Designing a minibinder for the septum formation inhibitor-activating ATPase of Iodobacter

The binder covers a largely helical surface of this Iodobacter ATPase, where arginines, glutamines and glutamates lie among nonpolar leucine, alanine and isoleucine side chains. The 65-residue binder meets this surface with its first helix.

Target sequence: MNILIGNLKGGVGTTTHATNIAVKRASIGRSVFLIDTSTLLNADMWCTARSEKHPGKAEIVGGPKFGTGVSGHIQQLARHYDDVVIDAGGSETEEFRLALTQCQLLLVPFRSSQFDLWVVKRMATLLEEAQKINPLLKARAFLNLVSTNPSSRDIDEARDLFSSVNLQLPLLTSKIGDRIAFRRASAEGLGITEYKGKDNKALTEFEGFYAEAFPS

Starting binder: SDEEQDEFRVRKGNFQGRLYELLVEMKDLGGSDPEEYARLDKEYKEVMAEFEAFQKEWKEFLKRQ

Folding the sequences together gives this model.
């Protein structure tokens, strides 16, 4: 399965979930390639840290892919790996658009505090045109970096805004909090499912999100 | 060979990518520049015809395996 994690706006946490999904998919016995299309190469650096610090854990083969050939590279990699996970980052790049032609699942993280309706509408346009070339493409939005303050209303406000528009991008009921355990696991080249620092909420939220996004 | 099959898969992805970029460009133009829209539509049809010819070439390759 080719799985794209991306949004058209930065600061939404795409690399965190690209690496966590890659780890989760590998943990169930699948071969995984992780493509980093971002200019900061955070997913590529994560793969390097994993290889250096945890040589005994399941290998996640990764590398940067840029340019007009990225759609062809995804097509080729999908012949050799059970899953290709693409970290598209947080901007509308050529690589992001081209990856839409080759993926079966797009996962779009949104910050819970505020989202840009223009971004949602632009995403819907890109998806509509991509589905003419790639009719099996499915997309899911989810709230990420959610405040852990129990009095916060930003989740309900975001859900109301999503429900107020006729979107081609359904919002998942799962949400993922802004939790330091994700950053600490990432710094070690780990996923949250492998991280030994106890944060049951981070793990529970990720597992619930994964089960909702990957129902088979 | 695996290398030849990989080459066909890369070419497929490149065709799909080019067709998609043309669709996005045409959608973004809409009715704002009818001459440029017609030029993009002509290119889209030409790339689509090339893609169809490529698919026949690939089928013939597979029969020889």
């Amino acid at each position: 399965m080719n799985i794209l994690i991306g949004n058209l706006k930065g600061g939404v946490g795409t690399t965190t979930h690209a690496t966590n999904i890659a780890v989760k998919r590998a943990s169930i016995g699948r071969s995984v390639f992780l493509i980093d299309t971002s200019t900061l190469l955070n997913a590529d650096m994560w793969c390097t840290a994993r290889s250096e610090k945890h040589p005994g854990k399941a290998e996640i083969v990764g590398g940067p892919k840029f340019g007009t050939g990225v759609s062809g590279h995804i097509q080729q990699l999908a012949r050799h790996y059970d899953d290709v996970v693409i970290d598209a980052g947080g901007s509308e790049t050529e690589e992001f658009r081209l990856a839409l032609t080759q993926c079966q699942l797009l996962l779009v993280p949104f910050r819970s505090s505020q989202f840009d309706l223009w971004v949602v509408k632009r995403m819907a346009t890109l998806l509509e045109e991509a589905q003419k070339i790639n009719p099996l493409l499915k997309a899911r939005a989810f709230l990420n970096l959610v405040s852990t303050n129990p009095s916060s209303r930003d989740i309900d406000e975001a859900r109301d805004l999503f429900s107020s528009v006729n979107l081609q991008l359904p919002l998942l009921t799962s949400k993922i909090g802004d939790r330091i355990a994700f950053r600490r696991a990432s710094a070690e080249g780990l996923g949250i499912t492998e991280y030994k620092g106890k944060d049951n909420k981070a793990l529970t939220e990720f597992e619930g999100f994964y089960a909702e996004a990957f129902p088979s | 060979s695996d290398e030849e099959q990989d080459e066909f898969r890369v070419r497929k992805g490149n065709f799909q990518g080019r067709l998609y970029e043309l669709l996005v460009e045409m959608k973004d133009l809409g009715g704002s520049d009818p001459e440029e829209y017609a030029r993009l539509d002509k290119e889209y049809k030409e790339v689509m015809a090339e893609f169809e010819a490529f698919q026949k070439e690939w089928k013939e390759f597979l029969k020889r395996q």

Early in that helix, binder Asp2, Gln5, Asp6 and Arg9 gather around target Arg79. Farther along, binder Tyr20 lies against target Arg97, Thr101, Glu129 and Ala130, while binder Glu21 and Asp28 form salt bridges with target Arg97 and Arg122, respectively. Every structure and verdict on binding here is computed, not measured. Each variant is made from the best design so far, called the current lead, and compared with it.

1. Q: How does predicted binding shift, if at all, with Asp2Gln? A: It shifts sharply downward. Binder Asp2 forms a salt bridge with target Arg79, and the glutamine variant cannot be placed reliably on the target. Glutamine is polar but neutral, which suggests that the negative charge matters here.

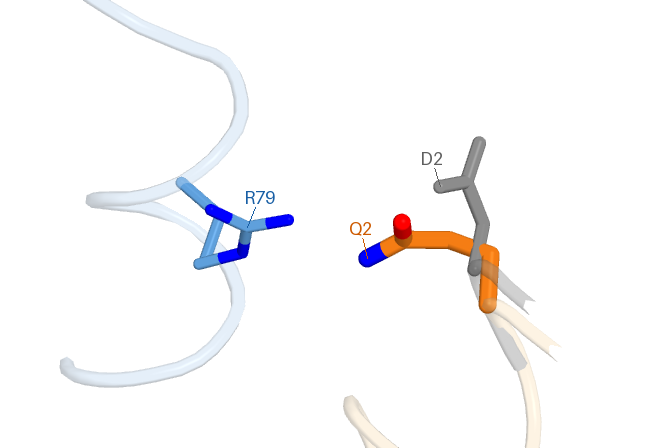
Asp2Gln is shown near target Arg79, with the old side chain gray, the new one orange and the target residue blue. In every panel, a dashed line is a polar contact in that particular model; the text follows the consensus of the predictions, so the two can differ.

2. Q: Is Asp2Tyr with Val10Gln a predicted improvement or a regression? A: A large regression, with no dependable bound model. Tyrosine removes the charge that pairs with target Arg79, and glutamine puts a polar group where binder Val10 rests against target Gly72 and Gln76. Either swap could be responsible.

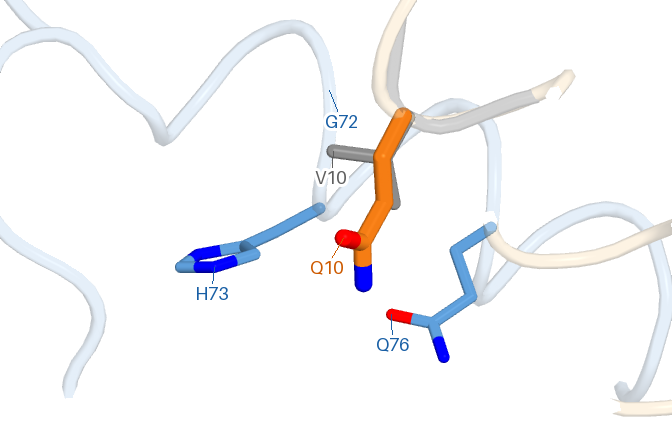
Val10Gln is overlaid on the earlier design's pose, beside target Gly72, His73 and Gln76.

3. Q: What happens to predicted affinity with Asp6Pro and Asp28Tyr? A: It falls. Binder Asp6 has a salt bridge to target Arg79 and a hydrogen bond to His80, whereas proline only grazes target Gln76. Binder Tyr28 lies against target Arg122 and Thr125, but the salt bridge is gone. Binder Arg9 and Glu21 also lose their packing with target Gln75 and Leu98, respectively. Lost charge pairs and proline's tendency to disrupt helices may both contribute.

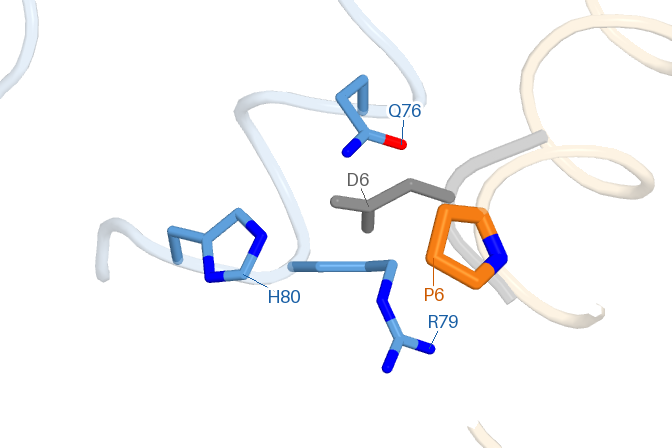
Asp6Pro is shown with target Gln76, Arg79 and His80.

4. Q: Does Glu7Ser shift predicted binding, and if so, which way? A: It shifts upward, and this variant replaces the starting design as the current lead. Position 7 is in the binder's first helix, but neither side chain keeps in contact with the target, so the contacts do not explain the gain.

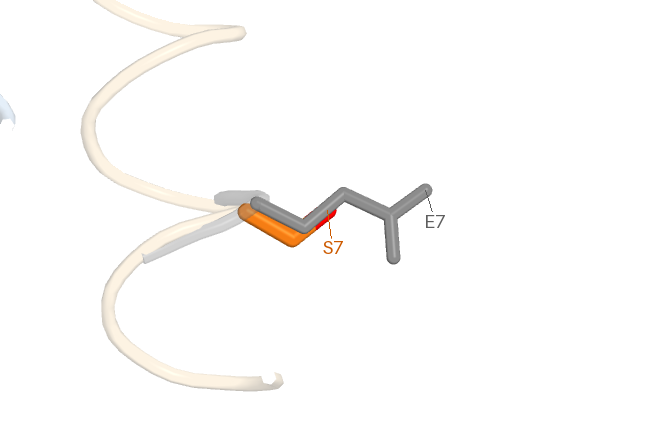
Glu7Ser is shown with no target residue close enough to draw.

5. Q: In modelled binding, is Lys27Val an improvement or a regression? A: A large regression, leaving the binder's placement uncertain. In the current lead, binder Lys27 stretches along target Thr125 and Glu129. Valine probably lacks the reach to do the same, and it offers no positive charge to complement the glutamate.

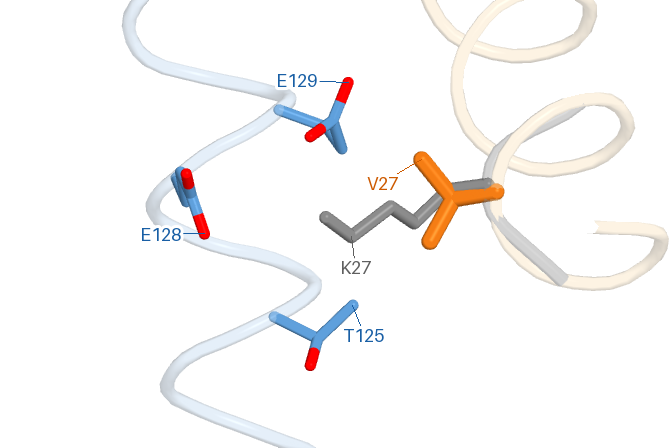
Lys27Val is overlaid on the earlier design's pose, beside target Thr125, Glu128 and Glu129.

6. Q: How does Gly17Gln change predicted affinity? A: It falls steeply, and no trustworthy bound arrangement emerges. Binder Gly17 just brushes target Ser71, Leu98 and Thr101. Having no side chain probably lets the helix sit close here, where glutamine would crowd the target.

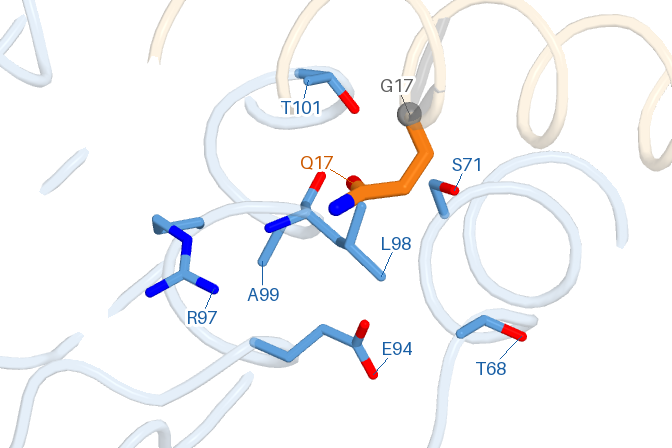
Gly17Gln is overlaid on the earlier design's pose, among target residues including Ser71, Leu98 and Thr101.

7. Q: How does predicted binding shift, if at all, with Arg9Ala and Val10Leu? A: It shifts upward, and both swaps join Glu7Ser in the current lead. Binder Arg9 hydrogen-bonds to target Gln75 but holds a positive charge near target Arg79. Alanine gives up that bond and still packs against both residues. At binder position 10, leucine keeps the contact with target Gly72 and trades Gln76 for His73. A backbone hydrogen bond between binder Asp2 and target Arg79 is lost. Less repulsion or better nonpolar packing could outweigh the losses, but neither swap is tested alone.

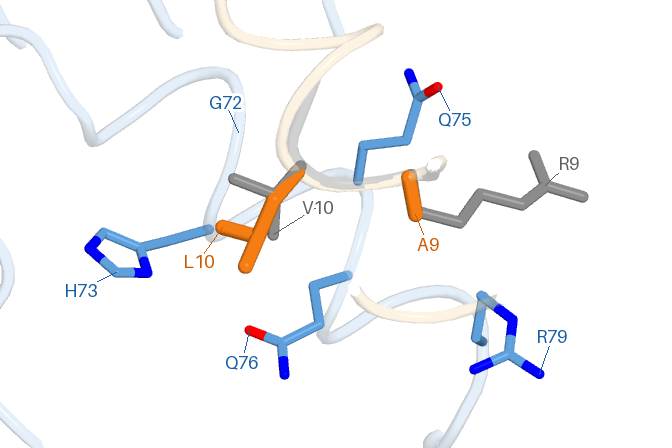
Arg9Ala and Val10Leu are shown with target Gly72, His73, Gln75, Gln76 and Arg79.

8. Q: Is Gly31Asp expected to be an improvement or a regression? A: Neither; it performs about on par and is not kept. This binder loop position has no lasting target contact before or after, so the added charge apparently finds no partner.

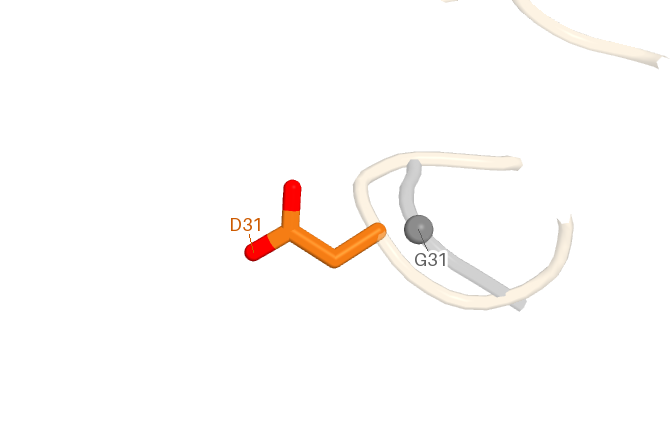
Gly31Asp is shown with no target residue near enough to include.

9. Q: What does Leu23Arg do to predicted affinity? A: It holds about steady, so leucine stays. Both side chains lie against target Lys132 and Ile133. Arginine adds a salt bridge to target Glu129, as does binder Lys27 in this variant, but it also brings positive charge near target Lys132. Attraction and repulsion may roughly cancel.

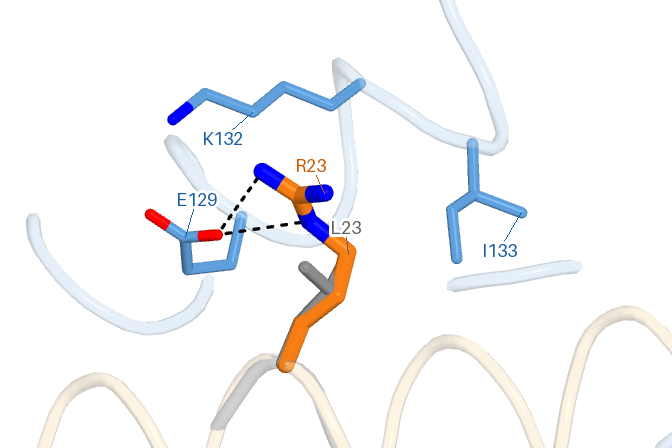
Leu23Arg is shown with target Glu129, Lys132 and Ile133.

10. Q: Does predicted binding shift with Asp2Glu and Gln5Ala? A: Not appreciably, and the current lead stands. Binder Glu2 preserves the salt bridge to target Arg79. Binder Gln5 packs against that arginine and hydrogen-bonds to it, while alanine hardly reaches it. The retained charge pair may matter more than the lost hydrogen bond.

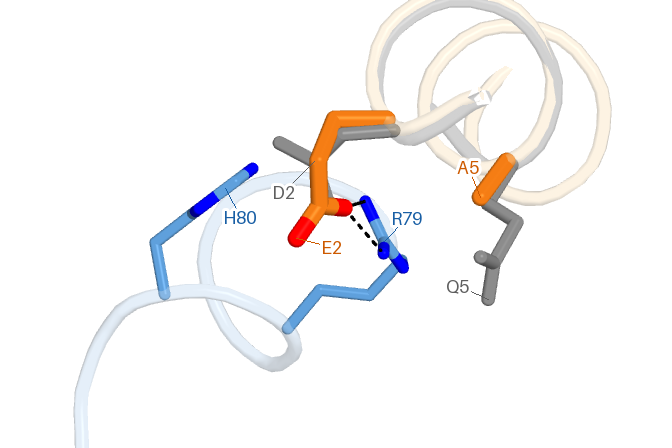
Asp2Glu and Gln5Ala are shown with target Arg79 and His80.

11. Q: Is Gln5Trp with Ala9Ile a predicted improvement or a regression? A: A large regression, without a reliable model of the complex. In the current lead, both binder positions touch target Arg79, and Ala9 also meets target Gln75. Two bulkier side chains may overcrowd this area, though their effects cannot be separated.

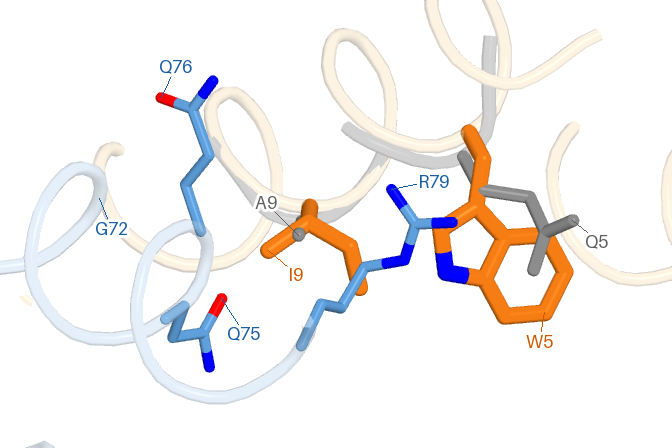
Gln5Trp and Ala9Ile are shown with target Gly72, Gln75, Gln76 and Arg79.

12. Q: How does predicted affinity respond to Gln5Ala alone? A: It holds roughly steady, and glutamine stays. The hydrogen bond and packing with target Arg79 give way to a glancing contact, so they appear dispensable. Their loss alone is therefore unlikely to explain variant 11.

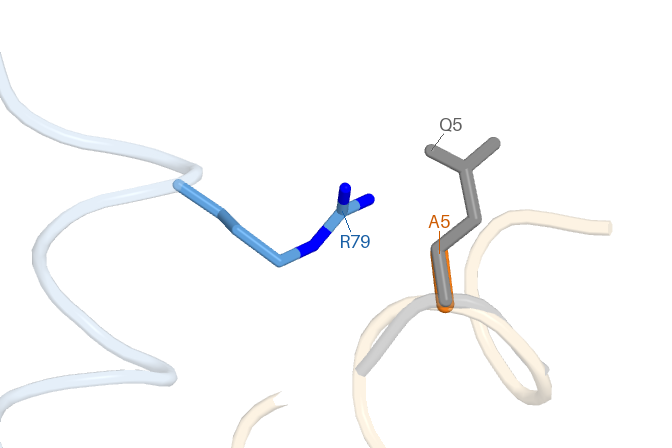
Gln5Ala is shown with target Arg79.

13. Q: Which way, if any, does Phe51Tyr shift predicted binding? A: It barely shifts, and the swap is not kept. Position 51 sits in the binder's second helix, where the ring makes no persistent target contact with or without the added hydroxyl.

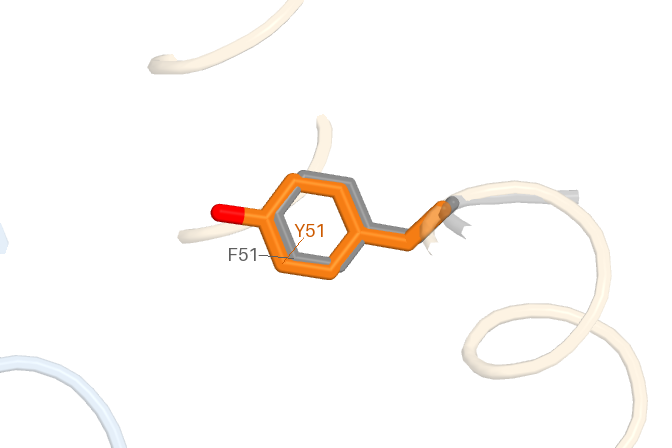
Phe51Tyr is shown with no target residue within drawing range.

14. Q: In predicted binding, is Asp2Glu alone an improvement or a regression? A: Neither; it is about on par, so aspartate stays. The longer acid still pairs with target Arg79. Glutamate resembles the glutamine of variant 1 in size, so charge seems more important here than length, although the two are tested on different leads.

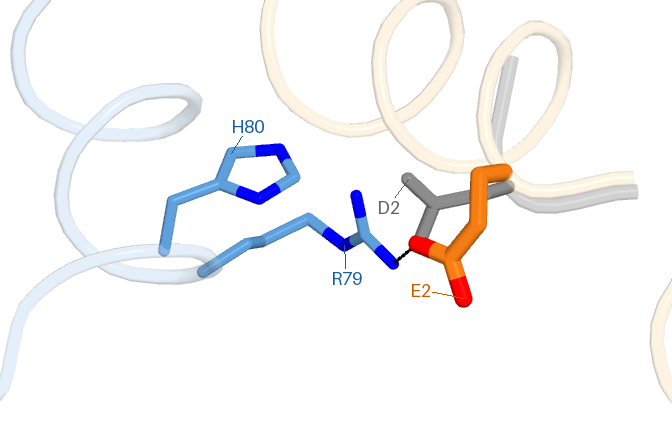
Asp2Glu is shown with target Arg79 and His80.

15. Q: What change in predicted affinity follows Asp2Glu with Val47Thr? A: It holds about steady, and neither swap is kept. Binder Glu2 again maintains the salt bridge to target Arg79. In the binder's second helix, neither Val47 nor the similarly shaped, more polar threonine steadily touches the target.

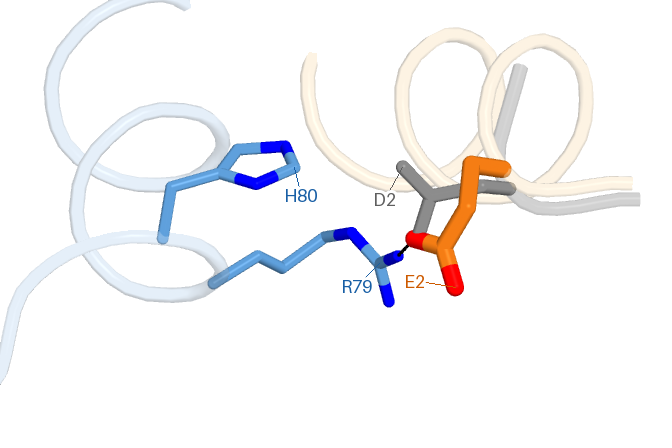
The Asp2Glu swap of this variant is shown beside target Arg79 and His80.

The best design overall is variant 7, carrying Glu7Ser, Arg9Ala and Val10Leu. It is predicted to bind far better than the starting design, and its interface is modelled with confidence.

Final binder: SDEEQDSFALRKGNFQGRLYELLVEMKDLGGSDPEEYARLDKEYKEVMAEFEAFQKEWKEFLKRQ

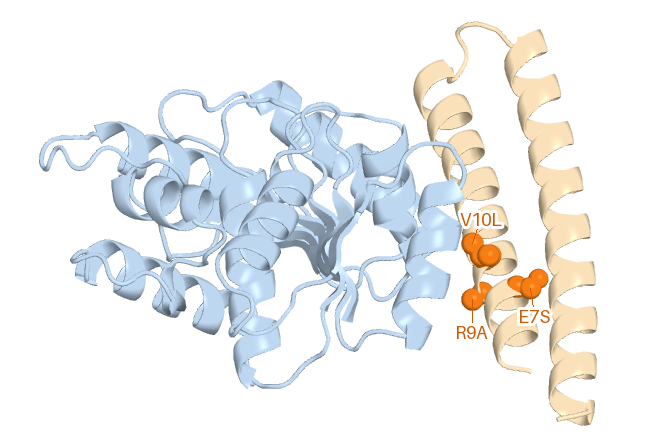
The whole final complex shows the target in pale blue, the binder in pale orange and the side chains changed from the start as orange spheres.

For this target, the predictions favor a helix that presents acids to the target's arginines. Binder position 2 accepts aspartate or glutamate opposite target Arg79. Binder Asp6 and Asp28 pair with target Arg79 and Arg122 and appear worth keeping, though they are only replaced together. The predictions also favor tiny glycine at binder position 17, long lysine at 27, and small Ala9 combined with nonpolar Leu10. Ser7 is favored for reasons the contacts leave open.

In the middle of the modelled interface, binder Tyr20 packs among target Arg97, Thr101, Glu129 and Ala130 and hydrogen-bonds to the backbone of target Leu126. Binder Gln16 hydrogen-bonds to target Gln102, Glu21 pairs with target Arg97, and Val24 covers target Leu126. None of these is varied, so their importance is inferred from structure alone.

Alanine at binder position 5, arginine at 23 and the swaps tried at 31, 47 and 51 are tolerated without clear predicted gain. The predictions argue against neutralizing position 2, placing a large side chain at 17 or putting a short, branched one at 27. They also disfavor adding bulk at 5 and 9 together, and trading the acids at 6 and 28 for proline and tyrosine.